Biochemist: The target is a DUF4268 domain-containing protein from Oceanospirillaceae: MVLAEDKKLTVIFRVEPGCLGPEGLSHVDKFCIQALLQLQQIHPEFLKWQVVPRHDKNLAEMGFAINAKILNRDQAKRYMEYLKQDIDAFEMSIFDKIPDLIDQYFGR

The starting design is a 76-residue minibinder: PRKIRETEQKLKELDELKARYEKMYKSGKISEKEYKEFLEFYYETKWRLNKHKNVYERLLARARARGDPITEDTVQ

Predicted complex (target, then binder):
Amino acid sequence: MVLAEDKKLTVIFRVEPGCLGPEGLSHVDKFCIQALLQLQQIHPEFLKWQVVPRHDKNLAEMGFAINAKILNRDQAKRYMEYLKQDIDAFEMSIFDKIPDLIDQYFGR
Amino acid sequence: PRKIRETEQKLKELDELKARYEKMYKSGKISEKEYKEFLEFYYETKWRLNKHKNVYERLLARARARGDPITEDTVQ
Repeated sequence: MVLAEDKKLTVIFRVEPGCLGPEGLSHVDKFCIQALLQLQQIHPEFLKWQVVPRHDKNLAEMGFAINAKILNRDQAKRYMEYLKQDIDAFEMSIFDKIPDLIDQYFGR
Repeated sequence: PRKIRETEQKLKELDELKARYEKMYKSGKISEKEYKEFLEFYYETKWRLNKHKNVYERLLARARARGDPITEDTVQ
């Protein structure tokens, strides 16, 4: 299913600097740029991506929006189901990719 | 609840490994480079395991709220 740009679901992934190690704050901005290049290839037919540092700990590491409007998790779950996606499985699959993206960033 | 317990055990093992690496570094048995590389692995792995645990806990909480029967394979 290929959606118009204003119908695509935006996945907002907020990167916890600590996952990059003890000096994670010095890396997180550049990592977010590199991670976006990889993550934006995931389901581009119905997803858009934002990858930003997680400086506000009150915000979830994964958020969702449509047309710049933030969705709560129940709204995101229903939209994901419309897209034939399980939101919890999707979230897990993204979390499983992050270590590989970190390794790529550090060249190891 | 099995997935949660398995993840907690991995986190415990990871913390024990970190304590061992810290002792080796302080005693000069491994280099600063080797210790830094371990710390990078440690923090990314700890983050990932904590994310898995959070998801499993959310799924279990939803199953309980719905009144679903809870078995060892609840949440996978």

How does it sit?

Structural biologist: Its second helix lies across the target. In the middle, binder Trp47 meets a largely hydrophobic patch. Toward one end, binder Leu39 and Tyr43 rest on the target's Pro22 loop; toward the other, binder His52, Val55 and Tyr56 gather around target Met92. All structures and effects here come from a structure prediction model, with no binding measurements behind them.

Biochemist: What does p.Glu44Ala do to the binder?

Structural biologist: Glu44 lies against target Pro99 and Ile102 and pairs with Arg108, but sits near the acidic Asp103. Computed binding goes up sharply, making this the running best. Alanine only grazes target Cys19, Pro99 and Ile102, while binder Lys36 gains a salt bridge to target Glu23 and binder Glu40 reaches target Phe106. A small, neutral residue probably lets the helix settle.

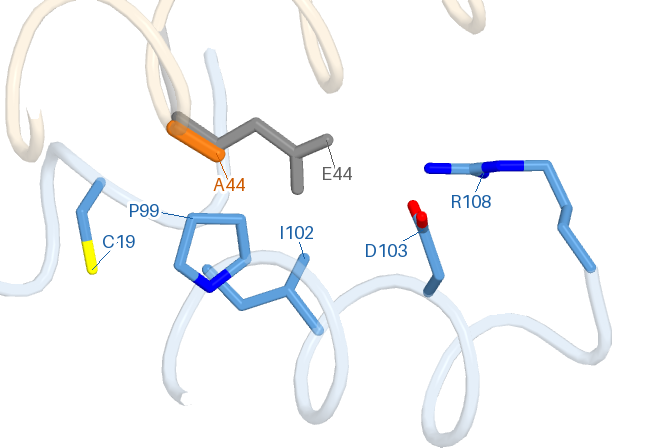
Substitution p.Glu44Ala near target Pro99, Ile102 and Asp103, with the old side chain gray, the new one orange and target residues blue. Only one of the repeated predictions is pictured each time, with dashes for its possible hydrogen bonds; the discussion ignores those that don't recur across predictions.

Biochemist: And p.Trp47Tyr, on that background?

Structural biologist: Trp47 contacts target Phe13, Cys19, Phe95 and Ile98, and both touches and hydrogen-bonds to Glu61. Predicted binding is greatly reduced. Tyrosine keeps the hydrogen bond but loses the packing against Phe13 and Glu61, suggesting that one ring is too small.

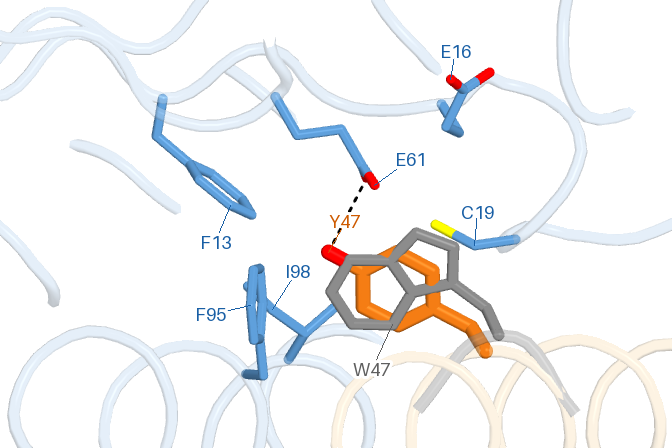
Substitution p.Trp47Tyr among target Phe13, Glu61 and Phe95.

Biochemist: What about p.Trp47Lys?

Structural biologist: Replacing the same indole with lysine is expected to hurt badly. The variant cannot be placed reliably, though a flexible, charged chain plausibly suits this hydrophobic patch poorly.

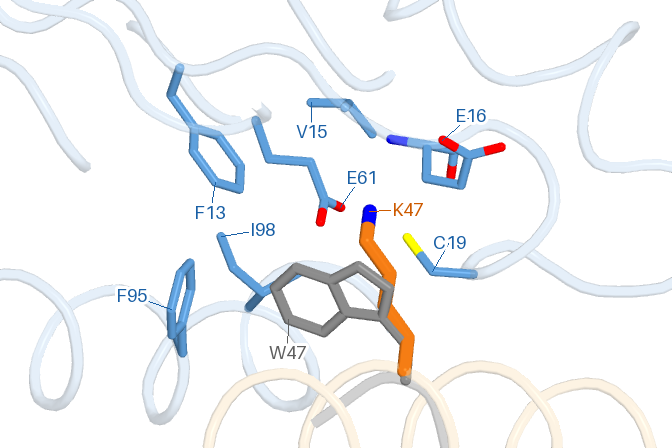
Variant p.Trp47Lys laid onto the earlier design's pose, near target Phe13, Glu61 and Phe95.

Biochemist: How does p.Glu37Arg fare?

Structural biologist: Glu37 only brushes target Arg108. Predicted binding is essentially unchanged, so glutamate stays. The new arginine lies against Arg108, where like charges may cancel any benefit of contact.

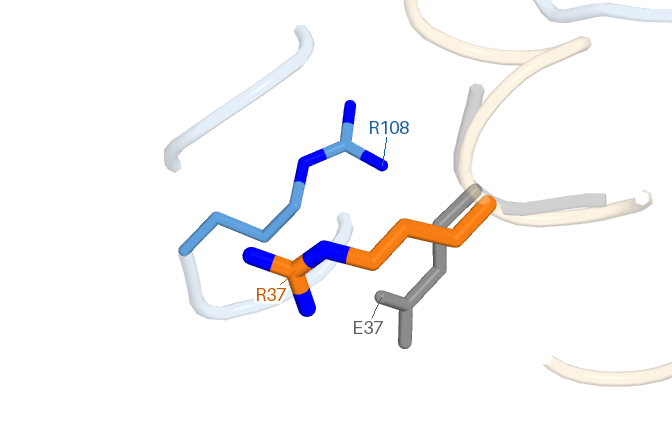
Substitution p.Glu37Arg beside target Arg108.

Biochemist: And p.Glu40Gln?

Structural biologist: Glu40 touches target Phe106 and forms a salt bridge with Arg108. Predicted binding is improved, and the substitution joins the running best. Glutamine keeps the Phe106 contact and hydrogen-bonds to Arg108. A neutral amide may be easier to shelter from water beside an aromatic ring.

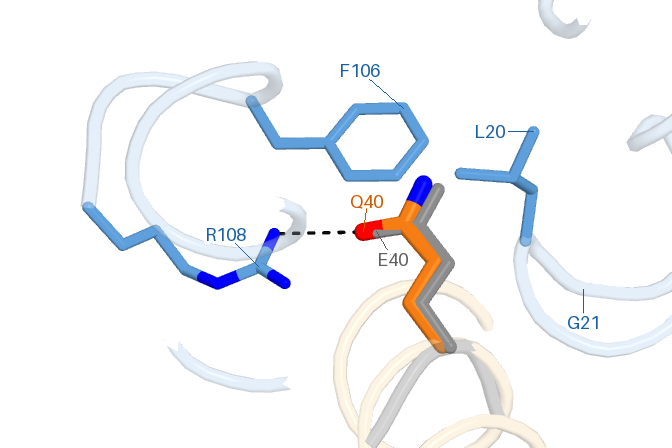
Substitution p.Glu40Gln beside target Phe106 and Arg108.

Biochemist: What happens with p.Gln40Arg?

Structural biologist: This replaces the amide that engages target Phe106 and Arg108, and computed binding goes down steeply. Arginine retains Phe106 but loses the hydrogen bond, and a backbone hydrogen bond between binder Ala44 and target Cys19 also disappears. Unlike glutamate or glutamine, its side chain cannot accept a bond from Arg108, which may matter.

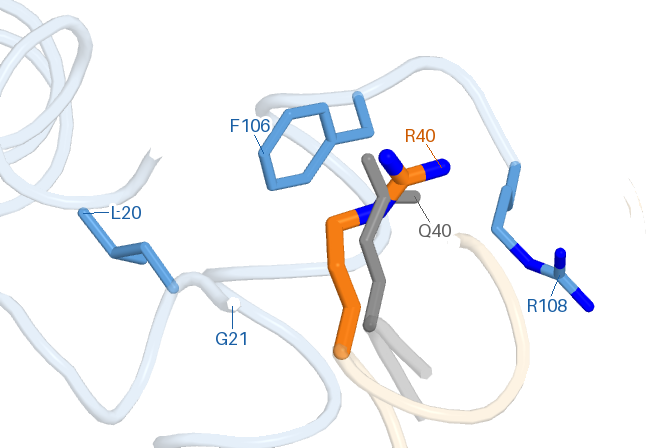
Substitution p.Gln40Arg beside target Phe106 and Arg108.

Biochemist: And p.Trp47Phe?

Structural biologist: Tryptophan spans the central patch, including target Phe13 and Glu61. The swap is expected to hurt considerably. Phenylalanine keeps target Cys19, Phe95 and Ile98 but misses those two, and binder Ala44 loses its backbone bond. The smaller ring apparently lacks the reach.

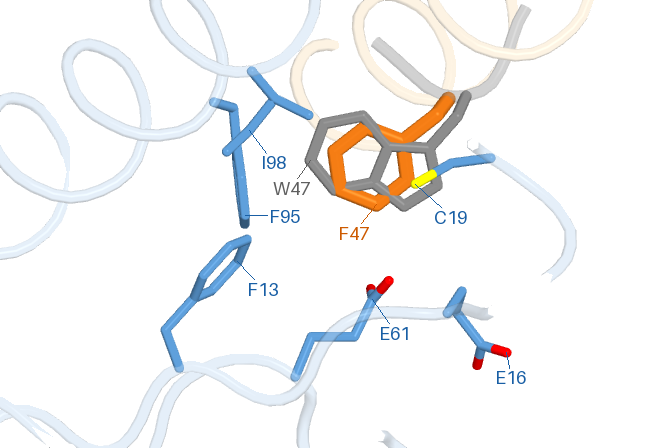
Substitution p.Trp47Phe among target Phe13, Cys19 and Glu61.

Biochemist: What does p.Arg48Phe do?

Structural biologist: Arg48 rests on target Pro99. Predicted binding is much reduced. Phenylalanine touches both Pro99 and target Asp96, so lost contact is no explanation; a rigid ring may fit awkwardly beside that carboxylate.

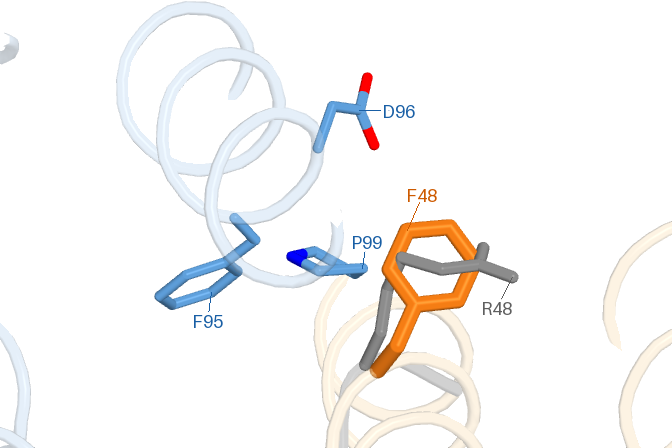
Substitution p.Arg48Phe near target Phe95, Asp96 and Pro99.

Biochemist: How about p.Ile70Val?

Structural biologist: Ile70 sits in a binder loop with no lasting target contact. Computed binding goes down markedly. Valine makes no lasting contact either, so the interface does not explain this result.

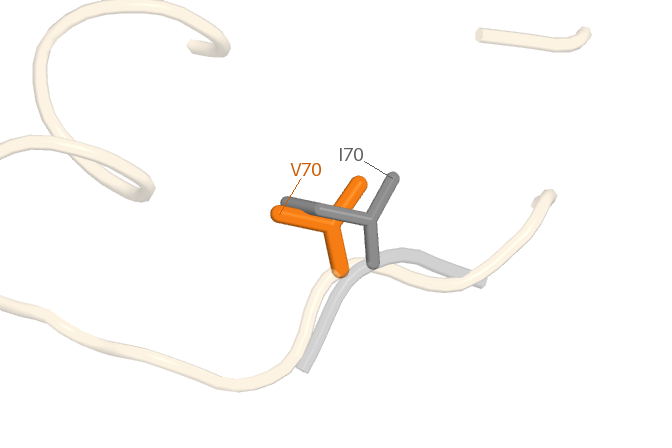
Substitution p.Ile70Val, with no target residue close enough to draw.

Biochemist: And p.Tyr43Lys + p.Val55Phe?

Structural biologist: Tyr43 covers target Gly21 and Pro22, while Val55 meets target Met92. Together the substitutions are expected to hurt severely. No dependable pose emerges. Losing the ring over proline or crowding the methionine could be responsible, but the effects cannot be separated.

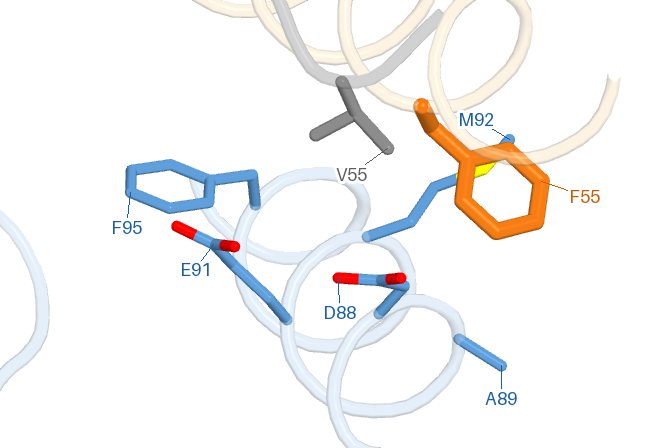
Substitution p.Val55Phe near target Glu91, Met92 and Phe95.

Biochemist: What about p.Phe41Lys + p.Arg48Leu?

Structural biologist: Phe41 has no regular partner, and Arg48 touches target Pro99. Computed binding goes up, and both substitutions enter the running best. Lys41 forms a salt bridge with target Asp103 and leans against Arg108 despite their like charges. Leu48 fits against target Phe95, Asp96 and Pro99, while binder Lys36 loses its salt bridge. The new charge pair, the broader packing or both could account for the gain.

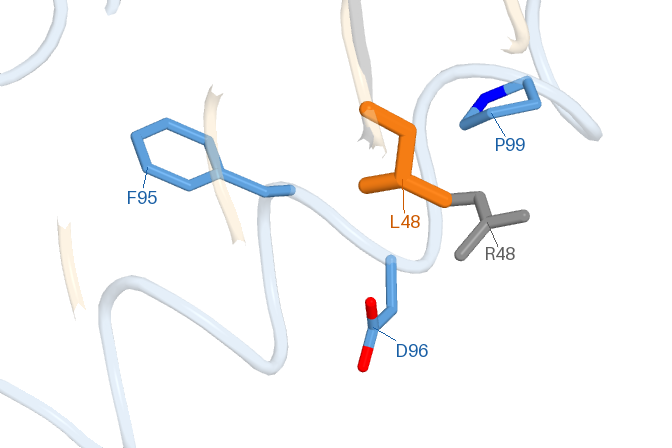
Substitution p.Arg48Leu near target Phe95, Asp96 and Pro99.

Biochemist: How does p.Trp47Phe fare on this background?

Structural biologist: Trp47 still holds its original partners. Predicted binding is again greatly reduced. Phenylalanine picks up target Glu16, and binder Lys36 regains its bridge, but these apparently cannot make up for losing target Phe13 and Glu61.

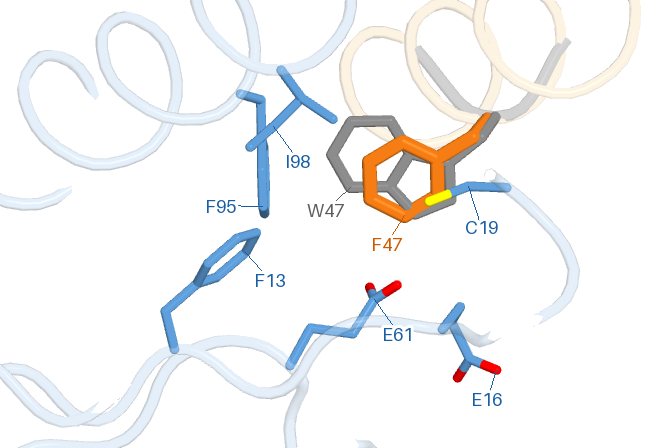
Substitution p.Trp47Phe among target Phe13, Glu16 and Glu61.

Biochemist: And p.Leu48Phe + p.Arg58Glu?

Structural biologist: Leu48 touches target Phe95, Asp96 and Pro99; Arg58 pairs with target Asp88 and Glu91, near the target's Arg73. Computed binding goes down. Phe48 misses Phe95, Glu58 finds no steady partner, and binder Tyr56 leaves target Met92, among other shifts. An acid facing two acids seems unfavorable, although either substitution could contribute.

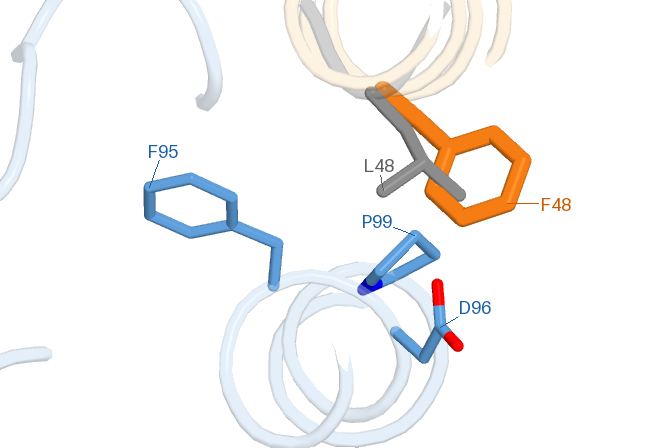
Substitution p.Leu48Phe near target Phe95, Asp96 and Pro99.

Biochemist: What comes of p.Lys41Tyr + p.Arg58Gln?

Structural biologist: Lys41 pairs with target Asp103, and Arg58 with target Asp88 and Glu91. This variant is expected to hurt greatly. Neither replacement holds a contact, so the likely cost is losing salt bridges at both ends of the site, in unknown shares.

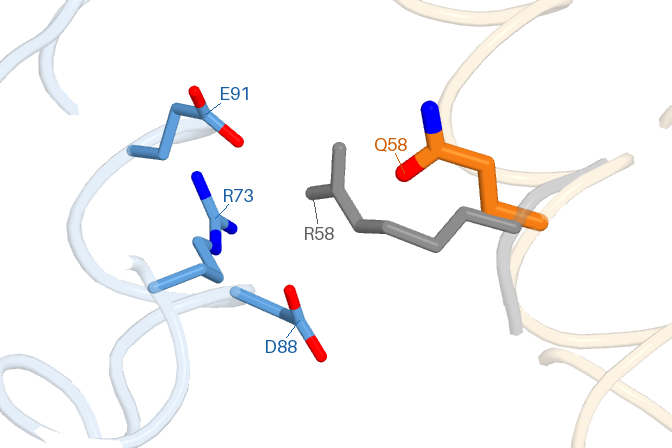
Substitution p.Arg58Gln near target Arg73, Asp88 and Glu91.

Biochemist: And p.Arg62Leu?

Structural biologist: Arg62 bridges to target Asp88 but lies near the target's positive Arg73 and Lys77. Predicted binding is about the same, and arginine stays. Leucine makes no persistent contact, so attraction and repulsion may vanish together.

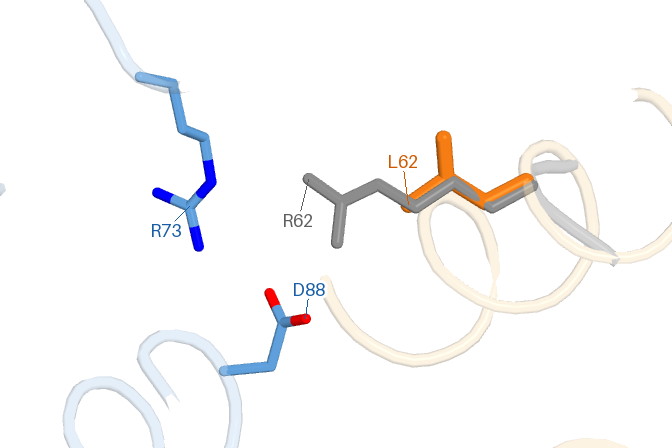
Substitution p.Arg62Leu near target Arg73 and Asp88.

Biochemist: What does p.Lys41Trp do?

Structural biologist: Lys41 sits by target Asp103 and Arg108. Computed binding holds roughly level, leaving the running best as it is. Tryptophan engages neither steadily, suggesting that lysine's salt bridge brings little net benefit so near another positive charge.

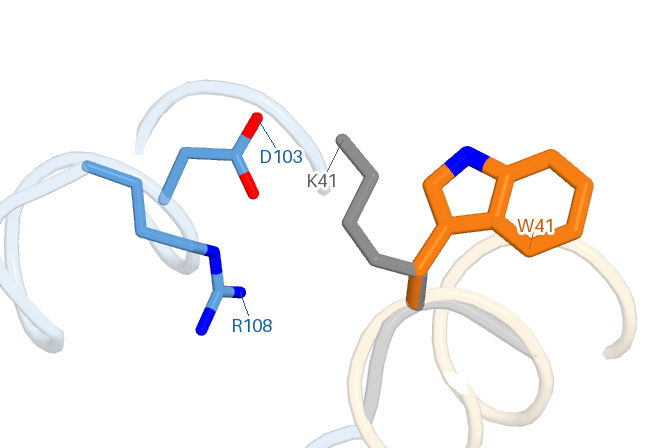
Substitution p.Lys41Trp near target Asp103 and Arg108.

Biochemist: How about p.Lys36Tyr + p.Lys41Glu?

Structural biologist: Lys36 now just skims target Glu23, while Lys41 pairs with target Asp103. Predicted binding is sharply reduced. Yet Tyr36 contacts target Pro22 and hydrogen-bonds to Glu23, and Glu41 bridges to target Arg108. Placing an acid near Asp103 may be costly, but the contacts do not settle the cause.

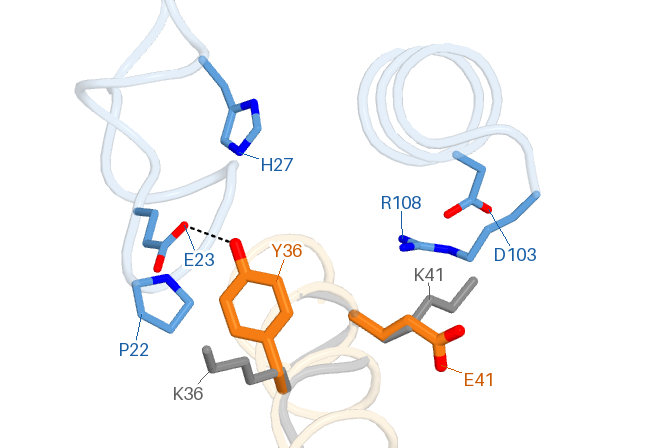
Substitutions p.Lys36Tyr + p.Lys41Glu near target Pro22, Glu23, Asp103 and Arg108.

Biochemist: And p.Ile70Val on the present background?

Structural biologist: Ile70 still lacks a steady target partner. This time predicted binding is practically unchanged, and isoleucine stays. Valine also lacks a partner, so its earlier penalty remains unexplained.

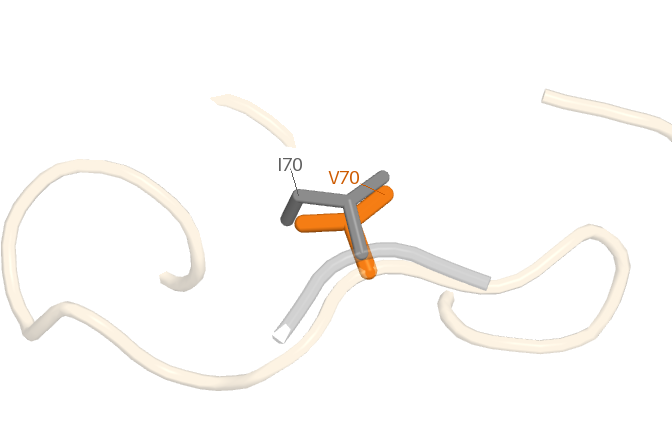
Substitution p.Ile70Val, with no target residue near enough to show.

Biochemist: Which design comes out best overall?

Structural biologist: The one carrying p.Glu40Gln + p.Phe41Lys + p.Glu44Ala + p.Arg48Leu. Its predicted binding is greatly improved over the start, and its interface is confidently modelled. Its sequence is: PRKIRETEQKLKELDELKARYEKMYKSGKISEKEYKEFLQKYYATKWLLNKHKNVYERLLARARARGDPITEDTVQ

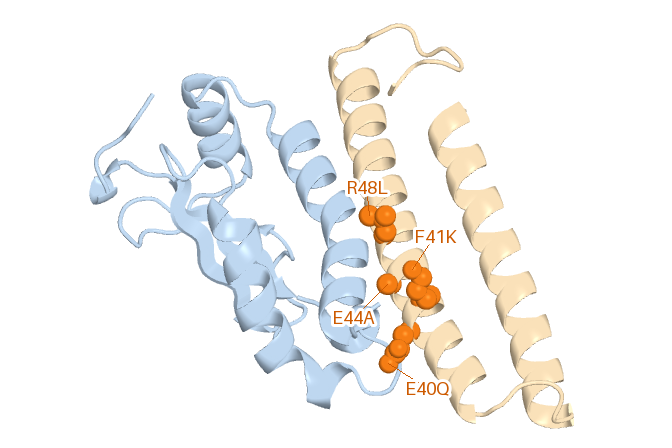
The whole final complex, with the target pale blue, the binder pale orange and side chains that differ from the start as orange spheres.

Biochemist: So what does this target want from a binder?

Structural biologist: The predictions favor a helix anchored by Trp47, whose indole reaches both target Phe13 and Glu61. Around it, they favor a small, neutral alanine at binder position 44 and an amide at 40, facing target Phe106 and Arg108. Leucine at 48 appears to suit target Phe95 and Pro99, although its gain comes together with Lys41, which tryptophan can replace with little change.

The favored design also keeps binder Tyr43 over target Pro22, binder Lys51 paired with target Glu61, and binder His52, Val55 and Tyr56 around target Met92. A positive residue at 58 seems to suit target Asp88 and Glu91, though none of these positions is varied alone. Binder positions 37 and 62 look more tolerant.

The predictions argue against tyrosine, phenylalanine or lysine at 47, arginine at 40, glutamate at 44 and phenylalanine at 48. Less certainly, since the evidence comes from paired substitutions, they also disfavor an acid at 41 and losing the positive charge at 58.